Designing a minibinder against a surface-adhesin protein E-like domain

The binder covers a patch of strands, loops and a short stretch of helix on a surface-adhesin protein E-like domain-containing protein from Cyanophyceae. This surface mixes hydrophobic side chains with arginines and exposed backbone. The binder, a 67-residue miniprotein, meets it with its first two helices.

Target sequence: MRLRRLILASITTFFTTLPAAADQWVFVARDHNDIDYYVDPEFVERRHNTVWFWQMSVFPEPDEQGLLARKTYSAMICPLRAWRPVAIARFNVQGELITRTQLSNDEPLQFFTSGSVGEAIWKLVCQTEDFS

Starting binder sequence: GLTKAEQEEKLAILKSGYEGAKDADEDVQRRLRAYFRFLSRRYPAFKREVLAPRLTPEEKEFFRFDQ

All structures and outcomes here are computed predictions, with nothing measured in a laboratory. Each variant is built on the best design so far, called the working design, and compared with it. Changes are always made in the binder.

The first change, Gly20 to Val in helix 1, is predicted to be tolerated, with no clear gain. Valine rests against target Pro108 and Phe111, which glycine only brushes. Elsewhere, binder Arg31 gains contacts while binder Ser16 loses some, and these shifts may cancel. Gly20 stays.

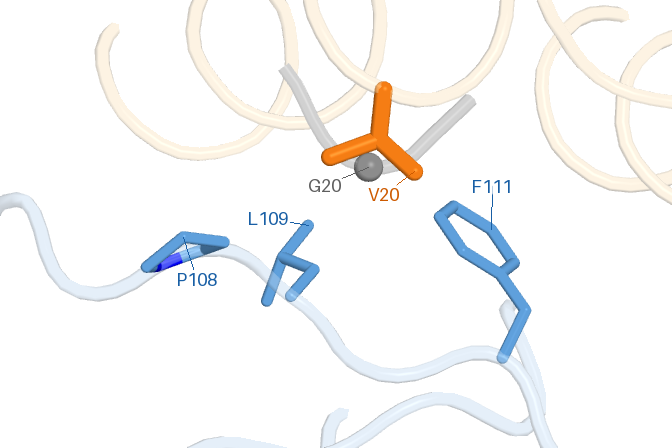
Gly20 to Val, with the old residue in gray, the new one in orange, and target Pro108, Leu109 and Phe111 in blue. Throughout, dashed lines are the polar contacts of just the one model drawn; a bond that most other predictions lack is treated as absent in the text.

With Ala12 to Gln, also in helix 1, the variant is expected to be a stronger binder. Alanine hardly reaches target Asn105, whereas the longer glutamine lies against it, probably giving this polar loop residue a better partner. Gln12 enters the working design.

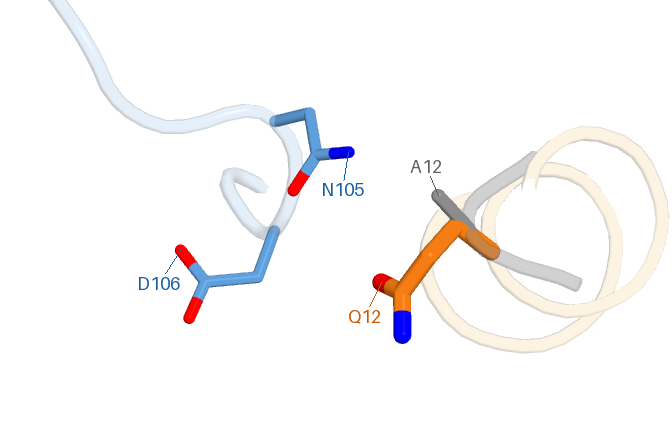
Ala12 to Gln beside target Asn105 and Asp106.

Ala21 to Ile in helix 1 is predicted to be severely damaging. Alanine sits against target Phe111, but with isoleucine the binder cannot be placed reliably. A side chain that branches close to the backbone may fit poorly beside the ring.

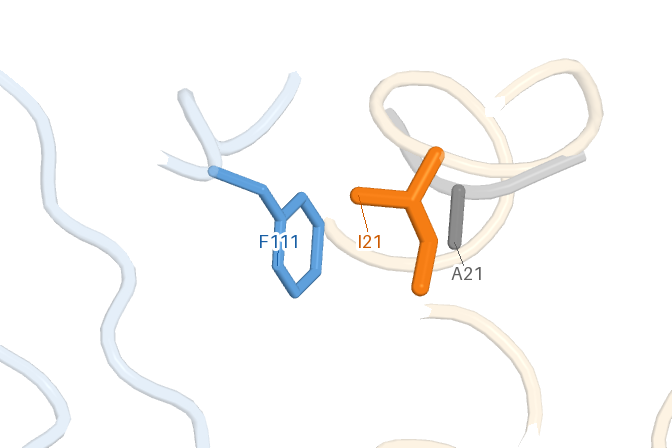
Ala21 to Ile, overlaid on the working design's pose, with target Phe111.

Glu6 to Asp and Glu19 to Ala, made together in helix 1, are predicted to be advantageous. Aspartate preserves the hydrogen bond and packing with target His48 and adds a salt bridge to target Arg47. Alanine touches target Pro108, as glutamate does. The new charge pair is a plausible cause, but neither change is tested alone. Both are carried forward.

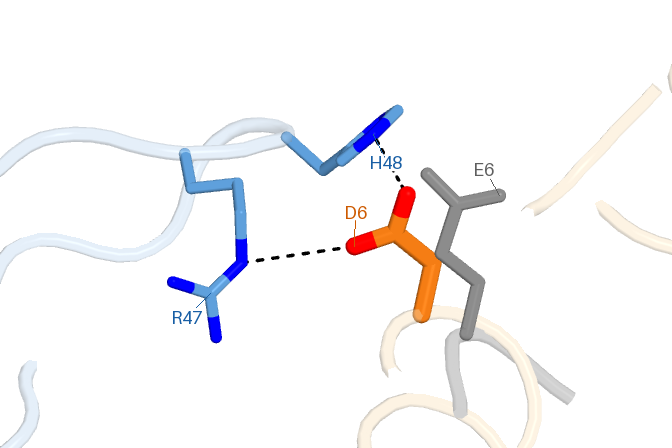
Glu6 to Asp with target Arg47 and His48.

The Ser16 to Tyr variant is expected to be a much weaker binder. From helix 1, serine hydrogen-bonds to the backbone of target Asn105 and Glu107, while its own backbone bonds to that of target Leu109. Such a close approach probably leaves too little room for a tyrosine ring, although the variant yields no dependable complex to inspect.

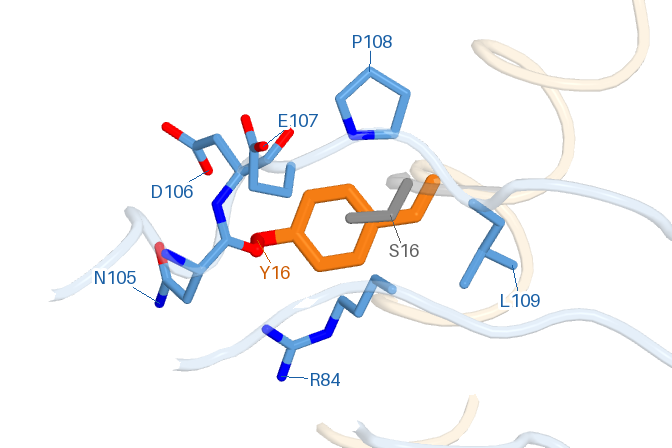
Ser16 to Tyr with target Arg84 and the loop from Asn105 to Leu109.

In helix 2, Arg31 to Tyr is predicted to be highly damaging. Arginine donates a hydrogen bond to the backbone of target Leu80 and lies along target Leu80 and Arg81. The variant's placement is uncertain, but a rigid ring may be unable to follow the path of the flexible arginine.

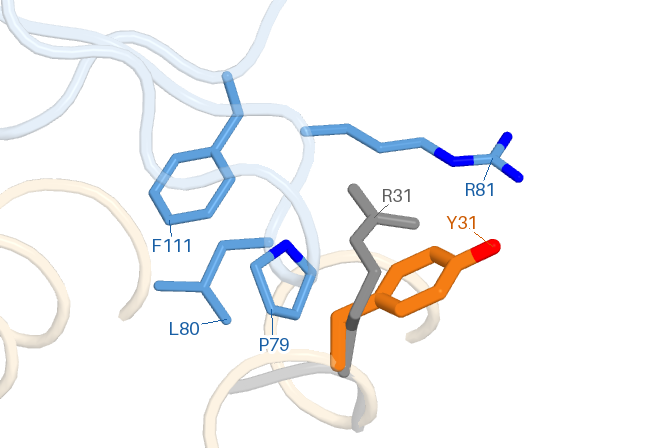
Arg31 to Tyr, overlaid on the working design's pose, with target Pro79, Leu80, Arg81 and Phe111.

Combining Gln12 to Asp with Ala19 to Val gives a variant expected to be a weaker binder. The shorter aspartate only grazes target Arg84 and Asn105, giving up glutamine's packing, while valine maintains the contact with target Pro108. Binder Ser16 gains a hydrogen bond to target Arg84, and binder Arg31 loses its packing against target Leu80. Lost reach at position 12 would agree with the earlier alanine result, though valine may contribute.

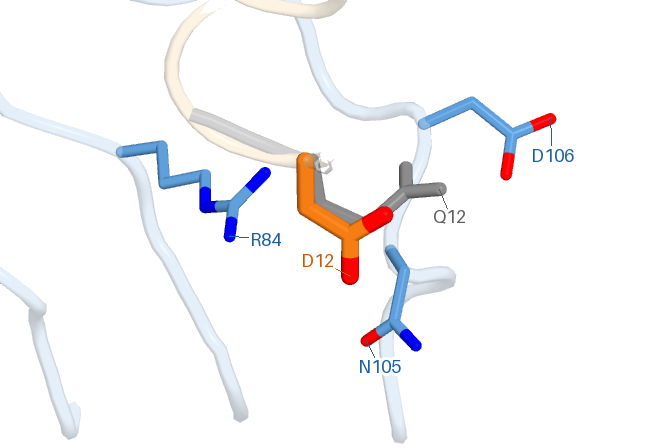
Gln12 to Asp near target Arg84, Asn105 and Asp106.

Glu9 to Gly in helix 1, paired with Leu32 to Val in helix 2, is predicted to be damaging. Glutamate forms a salt bridge with target Arg47 and leans on target Trp52; glycine holds no lasting contact and generally destabilizes helices. Valine touches target Phe111 in place of leucine's partner, target Leu80. Either change could account for the decline.

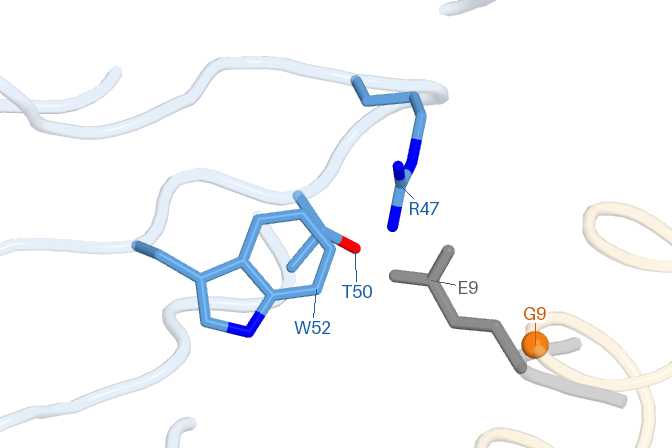
Glu9 to Gly with target Arg47, Thr50 and Trp52.

A variant carrying Gln12 to Lys and Tyr35 to Arg is expected to be a far weaker binder. In the working design, glutamine meets target Asn105, and tyrosine, on helix 2, covers target Pro79 and Leu80. No trustworthy arrangement emerges for the variant. A charge would seem ill suited to that nonpolar pair, but its effect cannot be separated from the lysine's.

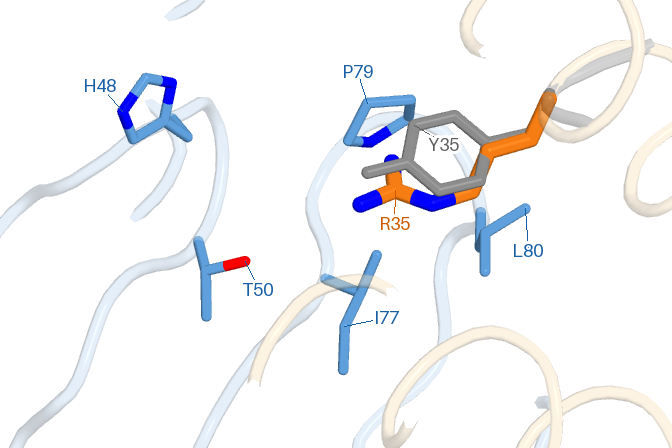
Tyr35 to Arg, overlaid on the working design's pose, with target His48, Thr50, Ile77, Pro79 and Leu80.

Ser16 to Tyr, now accompanied by Tyr43 to Ser in a binder loop, is predicted to be very damaging. Tyr16 spreads over target residues 105 to 107 and retains the backbone bond to target Leu109, but serine's other hydrogen bonds vanish. Position 43 loses only a faint contact with target His48. Since Tyr16 alone fares badly, it is the likelier cause.

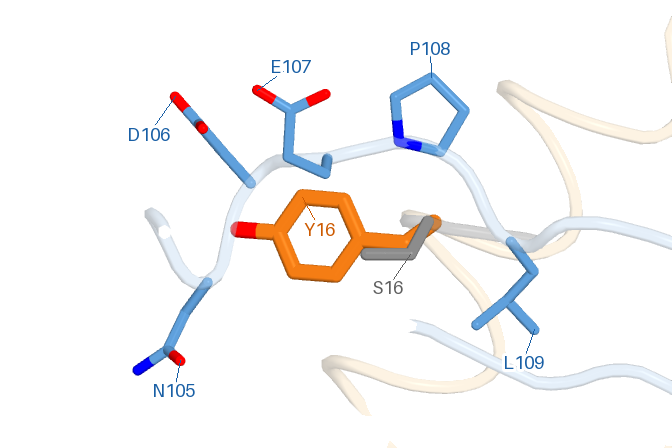
Ser16 to Tyr beside the target loop from Asn105 to Leu109.

With Glu9 to Lys, the variant is expected to be a weaker binder. Lysine still lies against target Trp52, but the salt bridge to target Arg47 gives way to neighboring positive charges. Because the packing survives, the result suggests that the negative charge itself matters here.

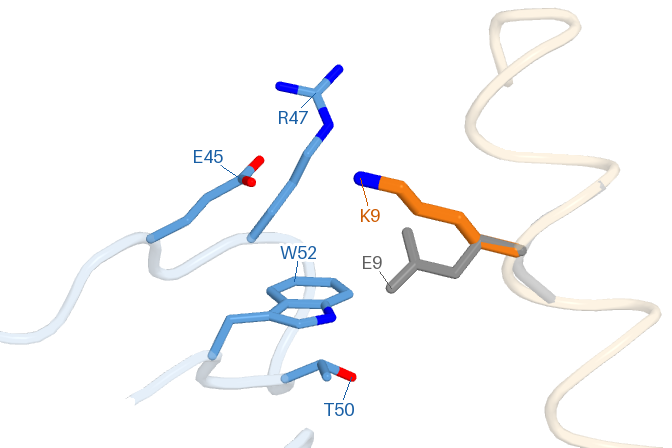
Glu9 to Lys among target Glu45, Arg47, Thr50 and Trp52.

Ala21 to Trp is predicted to be damaging. Tryptophan maintains contact with target Phe111, and binder Leu2 and Arg31 gain contacts, but binder Ser16 loses its hydrogen bonds to the target loop. The large ring may lever helix 1 away. Isoleucine is smaller yet costs more, so shape seems to count alongside size.

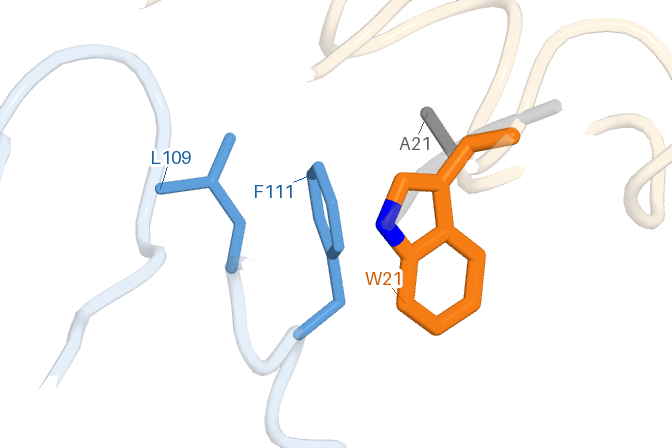
Ala21 to Trp with target Leu109 and Phe111.

Val28 to Arg in helix 2 gives a variant expected to be a much weaker binder. Valine makes a hydrophobic contact with target Phe111, and no reliable complex is found with arginine. A long, charged side chain probably cannot be accommodated in this nonpolar spot.

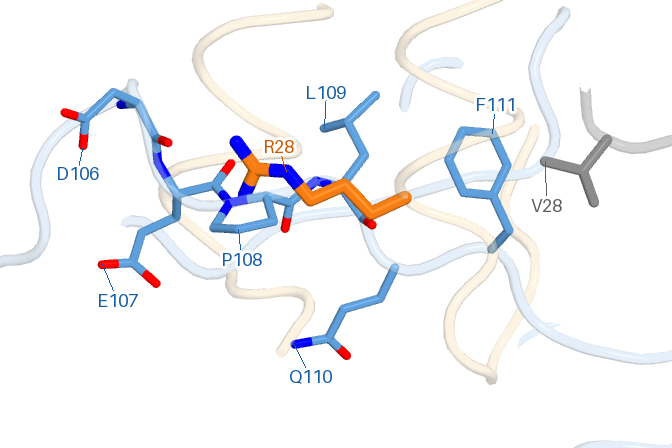
Val28 to Arg, overlaid on the working design's pose, with target residues Asp106 to Phe111.

Gly17 to Phe in helix 1 is predicted to be severely damaging. Glycine makes only glancing contact with target Leu109 and Phe111, and the phenylalanine variant has no well-defined position on the target. The absence of a side chain may be what lets the helix come close, so sparse contact need not mean spare room.

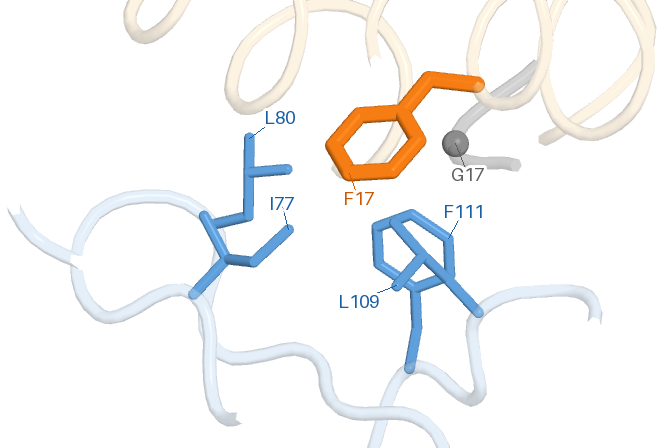
Gly17 to Phe, overlaid on the working design's pose, with target Ile77, Leu80, Leu109 and Phe111.

The Leu32 to Lys variant is expected to be a far weaker binder. Lysine leaves target Leu80 for Phe111, and binder Ser16 loses its hydrogen bonds to the target loop, although binder Leu2 and Arg31 add contacts. Both replacements tried at position 32 abandon target Leu80, suggesting that leucine's length and nonpolar character help seat the binder.

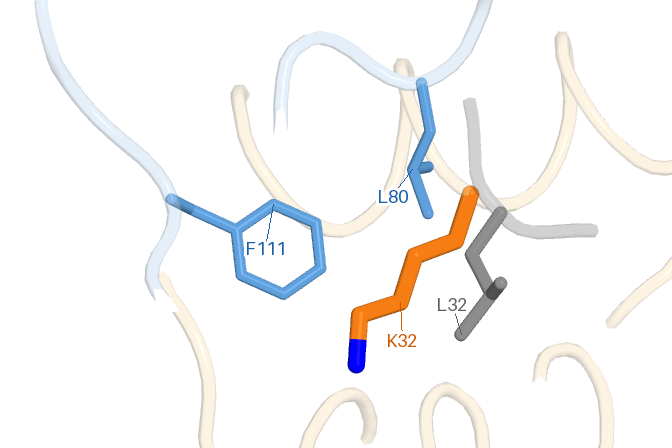
Leu32 to Lys with target Leu80 and Phe111.

Arg31 to Asn is predicted to be tolerated. Asparagine gives up arginine's packing and its bond to the backbone of target Leu80, but bonds to the backbone of neighboring Pro79 instead. Binder Tyr35 also gains a hydrogen bond to target Asn49. A smaller polar donor apparently serves about as well, and with no clear gain the working design keeps Arg31.

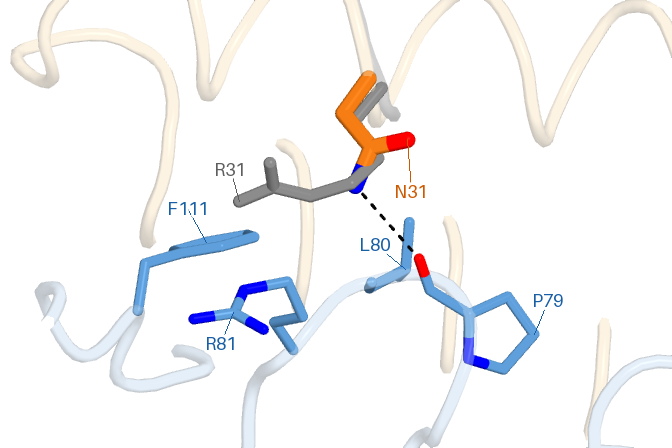
Arg31 to Asn with target Pro79, Leu80, Arg81 and Phe111.

With Lys10 to Phe in helix 1, the variant is expected to be a much stronger binder. Both side chains lie against target His48, and binder Arg31 loses its packing against target Leu80, so the contacts alone do not explain the gain. An aromatic ring may suit the histidine better, and removing a positive charge from the region of target Arg47 may help. Phe10 joins the working design.

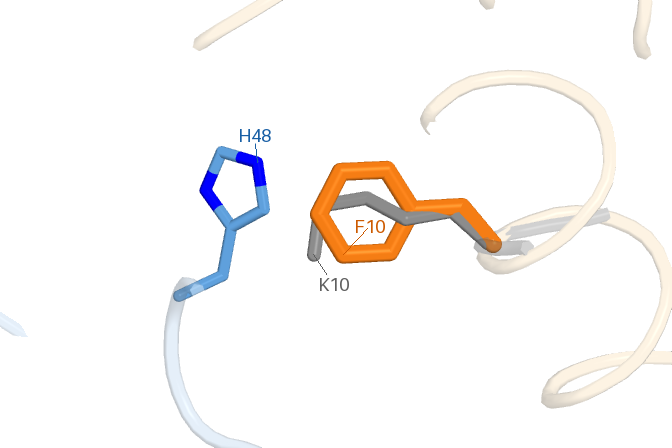
Lys10 to Phe beside target His48.

Val28 to Ile is predicted to be tolerated, leaving the design about level. Isoleucine meets target Phe111 just as valine does. Set beside the arginine result, this suggests that the site accepts a little more bulk if it remains nonpolar. Val28 is retained.

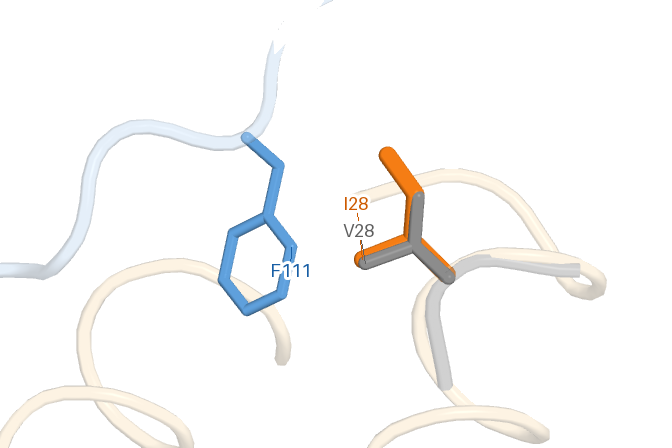
Val28 to Ile beside target Phe111.

Arg31 to Trp is predicted to be highly damaging. Tryptophan stays against target Arg81 and removes the pairing of like charges there, but it loses the hydrogen bond to the backbone of target Leu80. Binder Gln12 also loses a bond to the backbone of target Asn105. Taken with tyrosine and asparagine, this points to a need for a donor that can reach the target backbone without a bulky ring.

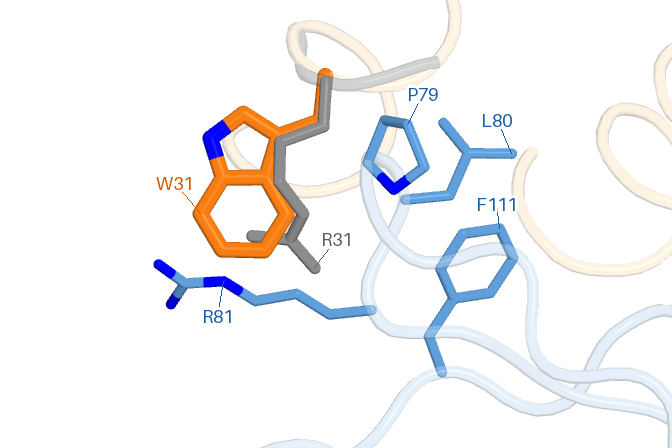
Arg31 to Trp with target Pro79, Leu80, Arg81 and Phe111.

The best design overall carries Glu6 to Asp, Lys10 to Phe, Ala12 to Gln and Glu19 to Ala. Its interface is modelled with confidence, and it is expected to be a much stronger binder than the starting design.

Final binder sequence: GLTKADQEEFLQILKSGYAGAKDADEDVQRRLRAYFRFLSRRYPAFKREVLAPRLTPEEKEFFRFDQ

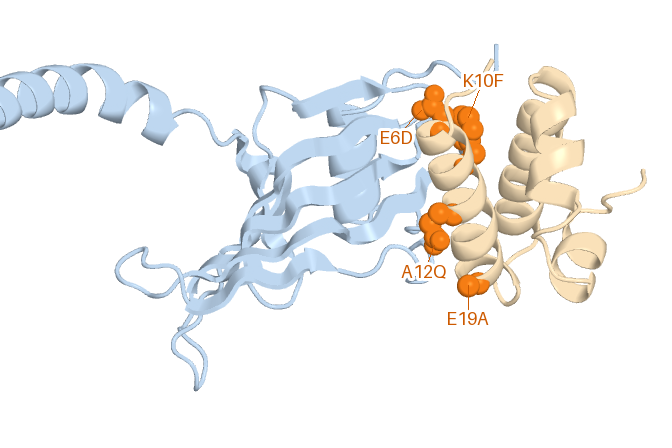
The final complex, with the target in pale blue, the binder in pale orange and side chains that differ from the start as orange spheres.

For this target, the predictions favor acidic side chains at binder positions 6 and 9, which pair with target Arg47 and Arg84 respectively in the final model, and phenylalanine at 10 against target His48. Along the target loop from Asn105 to Phe111, they favor glutamine's reach at 12, a small hydrogen-bonding serine at 16, glycine at 17 and alanine at 21. Binder Ile13 and Phe38 cover target Ile77 and Phe131, though neither is varied.

On helix 2, the predictions favor valine or isoleucine at 28 against target Phe111, leucine at 32 against target Leu80, and arginine or asparagine at 31 to bond with the target backbone. Tyrosine at 35 is probably worth keeping over target Pro79 and Leu80. They disfavor bulk at 16, 17 and 21, aromatic rings at 31, and positive charge at 9, 28 and 32.